# A minibinder at a strand edge of 4-hydroxyphenylpyruvate dioxygenase

Target sequence: MEAVAAPDGTELFFCATERPGLPDWRADFENVGGAGPDAENDGGLRIDHLSLTQPWHQFDEAALFHRAVLGLRSQGSVDVADPYGLLRSRAVSTDDGAVRIVLAVGAAPVDDTAHAQHIALATDDVVAAARDHRAAGGELLPIPANYYDDLAARHEFADGELETYRELGILYDRDAHGTFRHCYTLTVGRVFFEVVQRDGGYRGYGAANAPVRLAAQHTVRGFTGG

Starting binder sequence: GFSSDGDLIIRIKTDDYDVYLRIEPDGDYEVRVDPPINPDTIFYLMVENTPDDDPGDYHVTLTISRYDKDDDFYLLEEVRIRFKDGEFYVKYV

Here is the predicted structure of the unmutated complex.
Amino acid sequence: MEAVAAPDGTELFFCATERPGLPDWRADFENVGGAGPDAENDGGLRIDHLSLTQPWHQFDEAALFHRAVLGLRSQGSVDVADPYGLLRSRAVSTDDGAVRIVLAVGAAPVDDTAHAQHIALATDDVVAAARDHRAAGGELLPIPANYYDDLAARHEFADGELETYRELGILYDRDAHGTFRHCYTLTVGRVFFEVVQRDGGYRGYGAANAPVRLAAQHTVRGFTGG
Amino acid sequence: GFSSDGDLIIRIKTDDYDVYLRIEPDGDYEVRVDPPINPDTIFYLMVENTPDDDPGDYHVTLTISRYDKDDDFYLLEEVRIRFKDGEFYVKYV
């Protein structure tokens, strides 16, 4: 299996897993989860997008690499600034959204976790996924309680829905096409996970919630680091 | 507001600071806060630029948010900008 190194040192493997007569790379691995390759489309977690932290001198080169080499199209940008740093991100994807990558760079003087890489996992039911994570002993990123007061002032929710979101740290966004519900794990090393529920054809990445997510991550780091 | 070069310039005045956003027609932007943000309160200045369906058209969202030491988060300002058919449209939210 051939690989190409991206500017950040990530190795990209190109596989023809759906071509007849070619080896499927998954055949080199034993399935220990009880589900075979044919069961992977049965509503389990899927990759929604990746957020890859880039060396700050290589950000433009990384964006060019993903567009020119992988043929991904630009889907937008988000910059988030505070007095001590800047997080810059650029989204690229296939036209159908089957592959989504966010390239991120930042120099936060006091908060390294705001720039950790993350994997976003798509689900049809973010509440269930969040509860399963906690039942397995996992921790979810706590979100400031007054965020939910703001949501209640701006949107309509079913009885009990916002209380559930506050308990589980679920964030909410809406665009012209649909809704987006997401939550985050705590950072382990330089990686954290996001769980995402997209409904109605929502196209974004929840950028409106980036400031509150960064603030919440900063608070957790402050409790553990200082 | 706007410049003679077709750039959009937005100034948000508050009691404590001014935020300046300049957007060029090609979607490049600069943002500045004056005076610098108080280090006891973490300010978040977000700019999101999203392509529209038609080539060269796009949306920009500017938000100003604050997080304080009491674990409260505030959305202070939101400005929505659309660039369509060579012209800027601005909505304060």
């Amino acid at each position: 299996m051939e690989a190409v190194a991206a500017p950040d040192g990530t190795e990209l493997f190109f596989c023809a897993t759906e071509r007849p007569g070619l080896p499927d790379w998954r055949a080199d691995f034993e399935n220990v989860g009880g589900a075979g390759p044919d069961a992977e489309n049965d509503g389990g977690l899927r990759i929604d997008h990746l957020s890859l932290t880039q060396p700050w001198h290589q950000f433009d080169e990384a964006a060019l690499f993903h567009r020119a080499v992988l043929g991904l199209r630009s889907q937008g940008s988000v910059d988030v600034a505070d007095p001590y740093g800047l997080l810059r991100s650029r989204a690229v994807s296939t036209d159908d959204g089957a592959v989504r990558i966010v390239l991120a760079v930042g120099a936060a003087p006091v908060d390294d976790t705001a720039h950790a890489q993350h994997i976003a996992l798509a689900t049809d039911d973010v509440v269930a996924a969040a509860r399963d994570h906690r039942a397995a002993g996992g921790e979810l990123l706590p979100i400031p309680a007054n965020y939910y007061d703001d949501l209640a002032a701006r949107h309509e929710f079913a009885d009990g829905e916002l209380e559930t979101y506050r308990e589980l740290g679920i964030l909410y966004d809406r665009d012209a096409h649909g809704t987006f519900r997401h939550c985050y794990t705590l950072t382990v090393g330089r990686v954290f996970f996001e769980v995402v529920q997209r409904d109605g054809g929502y196209r974004g990445y929840g950028a409106a919630n980036a400031p509150v997510r960064l603030a919440a991550q900063h608070t957790v780091r402050g409790f553990t680091g200082g | 507001g706007f410049s003679s070069d077709g750039d959009l310039i937005i100034r948000i005045k508050t009691d404590d600071y001014d935020v300046y956003l300049r957007i060029e027609p090609d979607g490049d932007y600069e943002v500045r806060v004056d005076p610098p943000i108080n280090p006891d309160t973490i300010f978040y200045l977000m700019v999101e630029n999203t392509p529209d369906d038609d080539p060269g058209d796009y949306h920009v969202t500017l938000t100003i948010s604050r997080y304080d030491k009491d674990d409260d988060f505030y959305l202070l300002e939101e400005v929505r900008i659309r660039f369509k058919d060579g012209e800027f449209y601005v909505k304060y939210v």

The target was 4-hydroxyphenylpyruvate dioxygenase from Streptomyces, and the minibinder had 93 residues. All structures and changes in binding described here were predicted by computation, not observed in experiments.

The site combined an exposed strand with a neighbouring helical surface. Binder residues Leu45, Val47 and Asn49 made backbone hydrogen bonds to the target's Ala81, Asp79 and Ser77. The binder's Tyr44, Met46, Tyr67 and Phe73 lay along the target's helical stretch from Ala207 to Thr219. Each design was made from, and compared with, the best one so far, called the template.

## The margins of the site

The F43D variant was predicted to be a stronger binder than the starting design. Both phenylalanine and aspartate only grazed the target's Ala81, Asp82 and Pro83, so direct contacts did not explain the gain. Removing a hydrophobic ring that the target hardly covered may have helped. Asp43 entered the template.

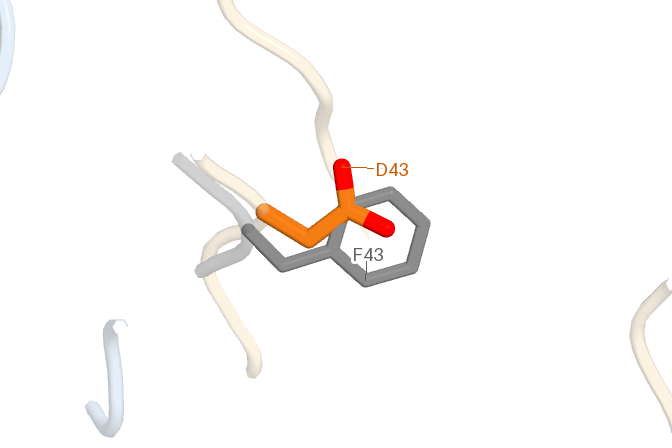
F43D is shown with the old side chain gray and the new one orange; target residues, blue in close-ups, are too distant to appear here. The close-ups each come from a single predicted structure, whose polar contacts are dashed; the text follows the consensus of the predictions, so the two can differ.

With D71G, binding was likely to be better. The binder's Asp71 had brushed the target's Pro144, Asn146 and Thr219, whereas glycine kept only a faint contact with Pro144. Shedding a charge or freeing the backbone may have let the adjacent binder residues, Asp72 and Phe73, settle more comfortably. Gly71 was carried forward.

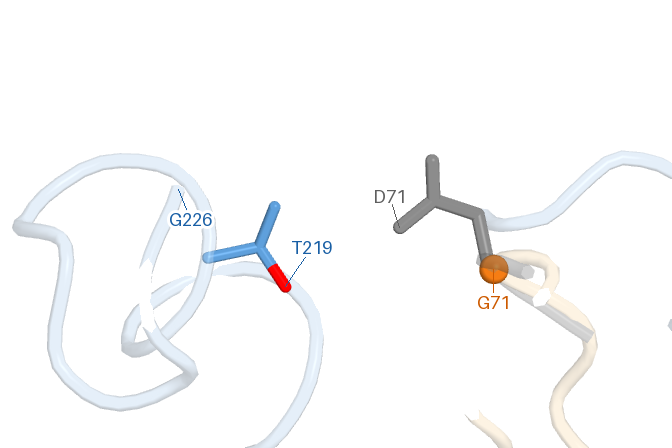
D71G is shown with target residues Thr219 and Gly226.

## The helical surface and the paired strands

Predicted affinity for the F73R variant went down sharply. The binder's Phe73 had nestled among the target's Pro144, Pro211, Val212 and Ala215, with a backbone hydrogen bond to Asn146. With arginine, the binder could not be placed reliably, probably because this nonpolar patch offered a charged group little compensation for leaving water. Phe73 stayed.

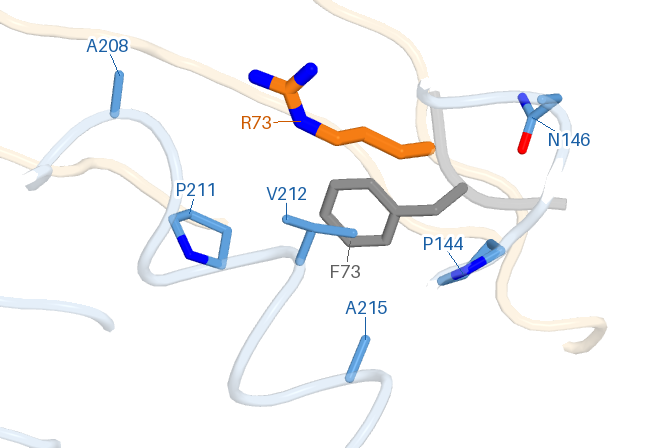
F73R is overlaid on the template's pose, among target residues Pro144, Pro211, Val212 and Ala215.

The modelled affinity conferred by E48D roughly equalled that of the template. Both acids rested against the target's Val78 and Ala207, suggesting that glutamate's extra methylene added little. The template kept Glu48.

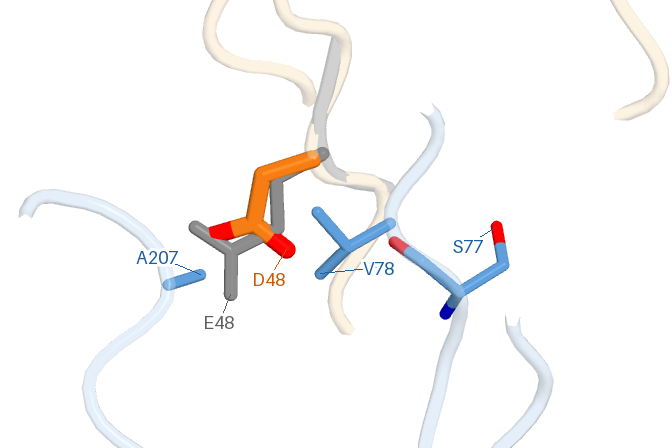
E48D is shown with target residues Ser77, Val78 and Ala207.

The D43Q variant, set against the template, was computed to be a far weaker binder. Glutamine skimmed the target's Ala81, Asp82 and Pro83 just as aspartate had. Elsewhere, the binder's Ile37 even gained contact with Asp82 and Pro83, and its Tyr44 formed a hydrogen bond to the backbone of the target's Ala215. The contacts therefore left the loss unexplained. Since aspartate outranked both phenylalanine and glutamine, its negative charge or short length may have mattered, and it was retained.

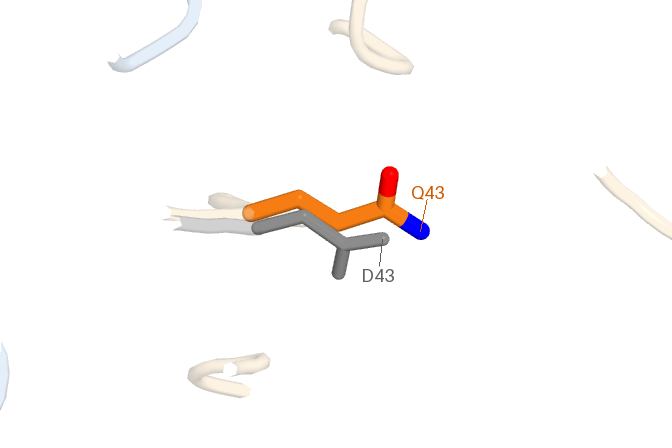
D43Q is shown with no target residue near enough to be drawn.

With L45M, binding was likely to be much poorer. The backbone hydrogen bond to the target's Ala81 survived, methionine added contact with that residue, and the binder's Pro51 reached the target's Gly76. None of this accounted for the decline, although a flexible, unbranched side chain may have supported the pairing strand less well. Leu45 remained.

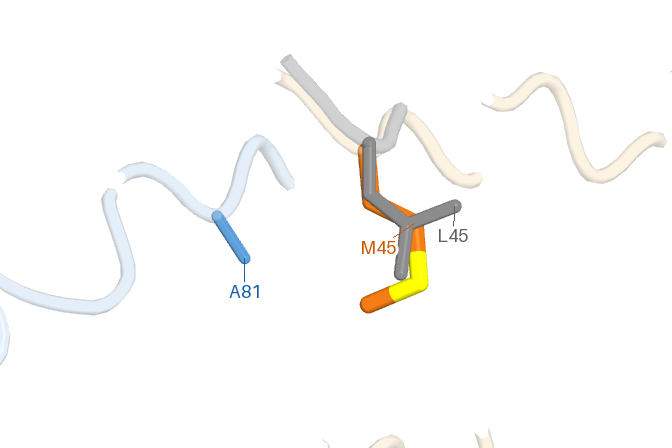
L45M is shown beside target residue Ala81.

Predicted affinity for the V47E variant fell steeply. The binder's Val47 had paired through its backbone with the target's Asp79, and the variant had no dependable bound arrangement. Valine's branched side chain favors an extended strand, so glutamate may have loosened the pairing while bringing a charge near an already acidic target strand. The replacement was dropped.

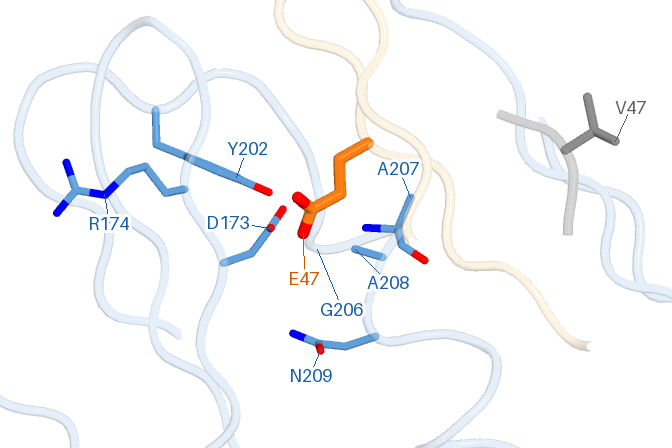
V47E is overlaid on the template's pose, with target residues including Asp173, Arg174, Tyr202 and Ala207.

## The tyrosines and the salt bridge

The expected affinity conferred by Y67F was about equal to the template's. The ring still lay against the target's Ala215, while the hydrogen bond to Thr219 disappeared with the hydroxyl. That bond was apparently worth little, as is common when water can satisfy the same groups. The template was unchanged.

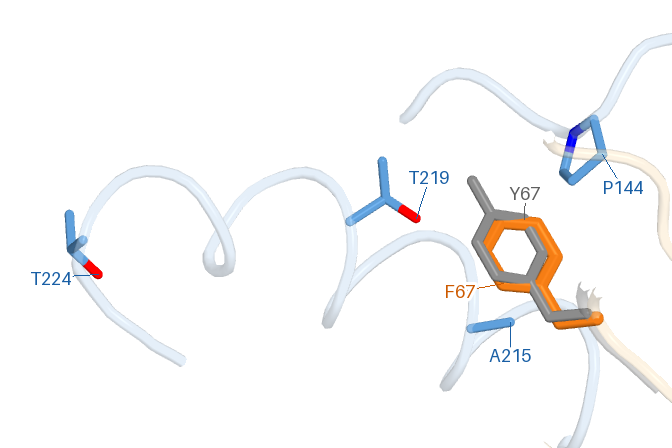
Y67F is shown with target residues Pro144, Ala215 and Thr219.

The Y44T variant was predicted to be a much weaker binder than the template. The binder's Tyr44 had bridged the two parts of the site, touching the target's Val80 and Asp82 on the strand and Pro211 and Ala215 on the helix. Threonine reached only Asp82 and Pro211, and the binder's Phe73 also lost Ala215. A large side chain seemed necessary to fill this space, and Tyr44 was kept.

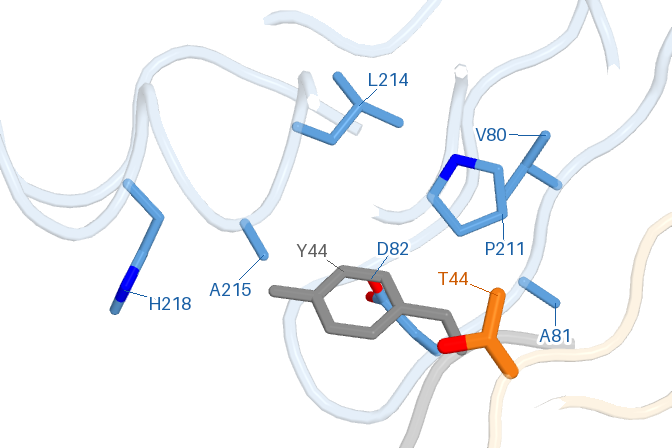
Y44T is shown with target residues including Val80, Asp82, Pro211 and Ala215.

With D53W, binding was likely to be far poorer. Asp53, in a binder loop, had formed a salt bridge with the target's Arg203, and no convincing complex emerged with tryptophan. The lost charge pair was a plausible cause, though the bulk of the indole could also have interfered. Asp53 stayed.

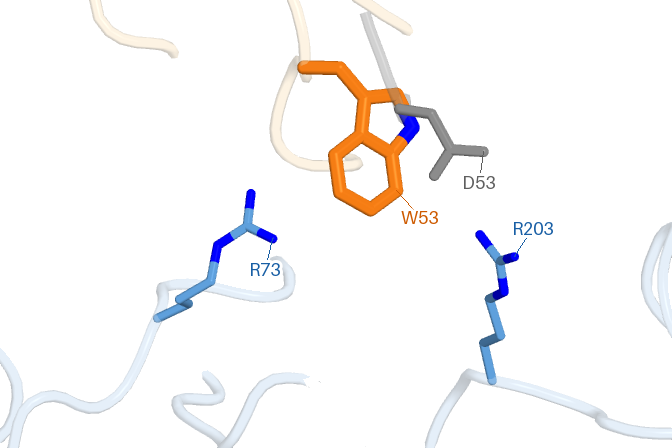
D53W is shown with target residues Arg73 and Arg203.

## Along and beside the target strand

Predicted affinity for the variant combining P35M, L45V and Y67F went up. The binder's Pro35 had made no lasting contact, whereas Met35 lay across the target's Ala81, Asp82 and Pro83. Val45 preserved the backbone bond to Ala81, and Phe67 gave up the bond to the target's Thr219 while touching Pro144 as well as Ala215. Elsewhere, the binder's Tyr29, Ile37 and Ile42 gained interactions with the target's Ser77, Tyr84 and His218, respectively.

Because Y67F alone had been neutral, methionine's reach or valine's preference for strands seemed the likelier source of the gain, but neither was tested separately. All three replacements entered the template.

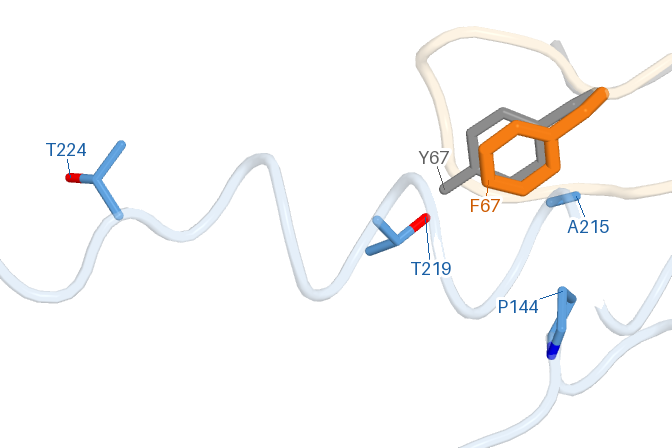
Y67F, one of the three replacements, is shown with target residues Pro144, Ala215 and Thr219.

The computed affinity conferred by Y29N trailed the new template's by a wide margin. The binder's Tyr29 had leaned on the target's Asp79 and made hydrogen bonds to both it and Ser77. With asparagine, the binder's position became uncertain. Although polar, asparagine was probably too short to reach the same partners, and it lacked the ring's surface. Tyr29 was retained.

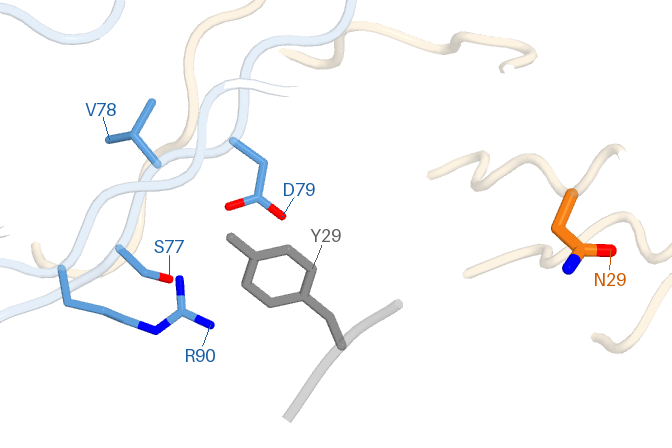
Y29N is overlaid on the template's pose, near target residues Ser77, Val78, Asp79 and Arg90.

The variant carrying V47I, P51Y and F67W was modelled as a far weaker binder than the template. Previously, the binder's Val47 had paired with the target's Asp79, Pro51 had met Gln75, and Phe67 had covered Pro144 and Ala215. The new design gave no trustworthy complex. Every replacement added bulk, so crowding was plausible, but no single one could be blamed. None was kept.

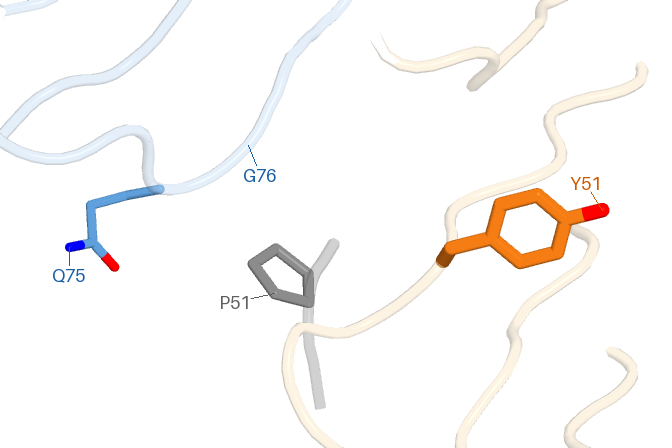
P51Y is overlaid on the template's pose, beside target residues Gln75 and Gly76.

## Between the strand and the helical surface

With I42H, E48Y and N49H together, binding was likely to be poorer. The binder's Ile42 had touched the target's Pro83 and His218; histidine kept Pro83, left His218, met Tyr84 and formed a hydrogen bond to Asp82. Tyr48 and His49 preserved their predecessors' contacts. The binder's Phe67 gained the target's Val212, but its Phe73 lost Pro144, Pro211 and Ala215. That loosening may have outweighed the additions, although it could not be traced to one replacement. The template stood.

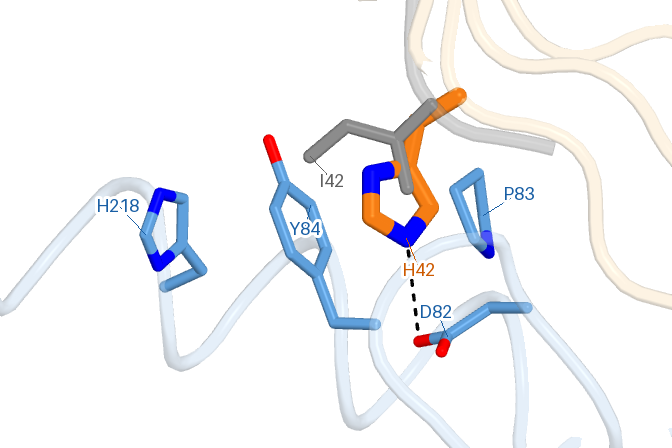
I42H is shown with target residues Asp82, Pro83, Tyr84 and His218.

Predicted affinity for the F73N variant went down. Asparagine preserved the backbone hydrogen bond to the target's Asn146 but lost the ring's contacts with Pro144, Pro211, Val212 and Ala215. Together with the larger loss for arginine, this suggested that the patch favored nonpolar surface and tolerated a small neutral group better than a long charged one. Phe73 remained.

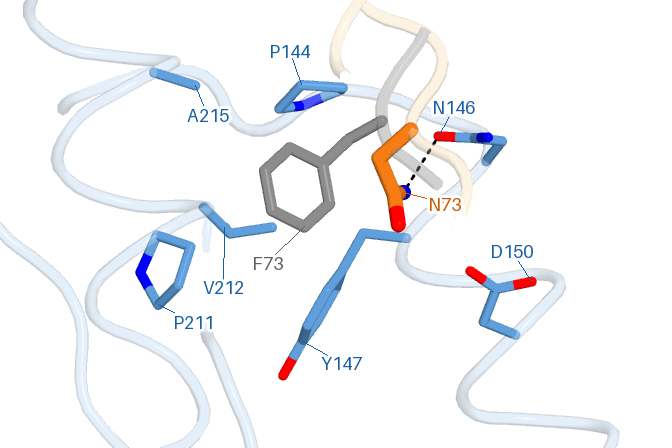
F73N is shown with target residues including Pro144, Asn146, Pro211, Val212 and Ala215.

## The interface as a whole

The best design carried P35M, F43D, L45V, Y67F and D71G, and was predicted to bind far better than the starting design.

Its sequence: GFSSDGDLIIRIKTDDYDVYLRIEPDGDYEVRVDMPINPDTIDYVMVENTPDDDPGDYHVTLTISRFDKDGDFYLLEEVRIRFKDGEFYVKYV

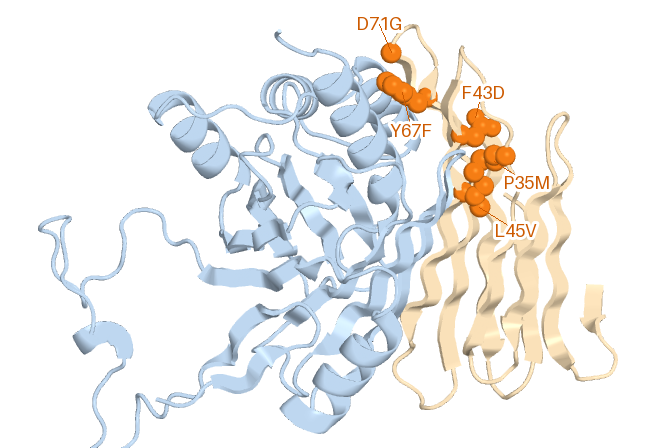
The whole final complex is shown with the target pale blue, the binder pale orange and the side chains that differ from the start as orange spheres.

The predictions favored a binder strand paired through positions 45, 47 and 49 with the target's Ala81, Asp79 and Ser77, with valine or leucine at 45 and valine at 47. Against the helical surface, they favored aromatic rings at binder positions 44 and 73, accompanied by Met46, which was never varied, and either phenylalanine or tyrosine at 67. The preferred polar anchors were the binder's Tyr29, facing the target's Ser77 and Asp79, and its Asp53, facing Arg203. At the binder's margins, Asp43 and Gly71 were favored, either acid served at 48, and Met35 belonged to the best combination.

The predictions disfavored polar or charged replacements for Phe73, a charge at 47, small side chains at 29 and 44, glutamine at 43, methionine at 45 and tryptophan at 53. Enlarging positions 47, 51 and 67 together also fared badly, and added contacts alone were no assurance of better predicted binding.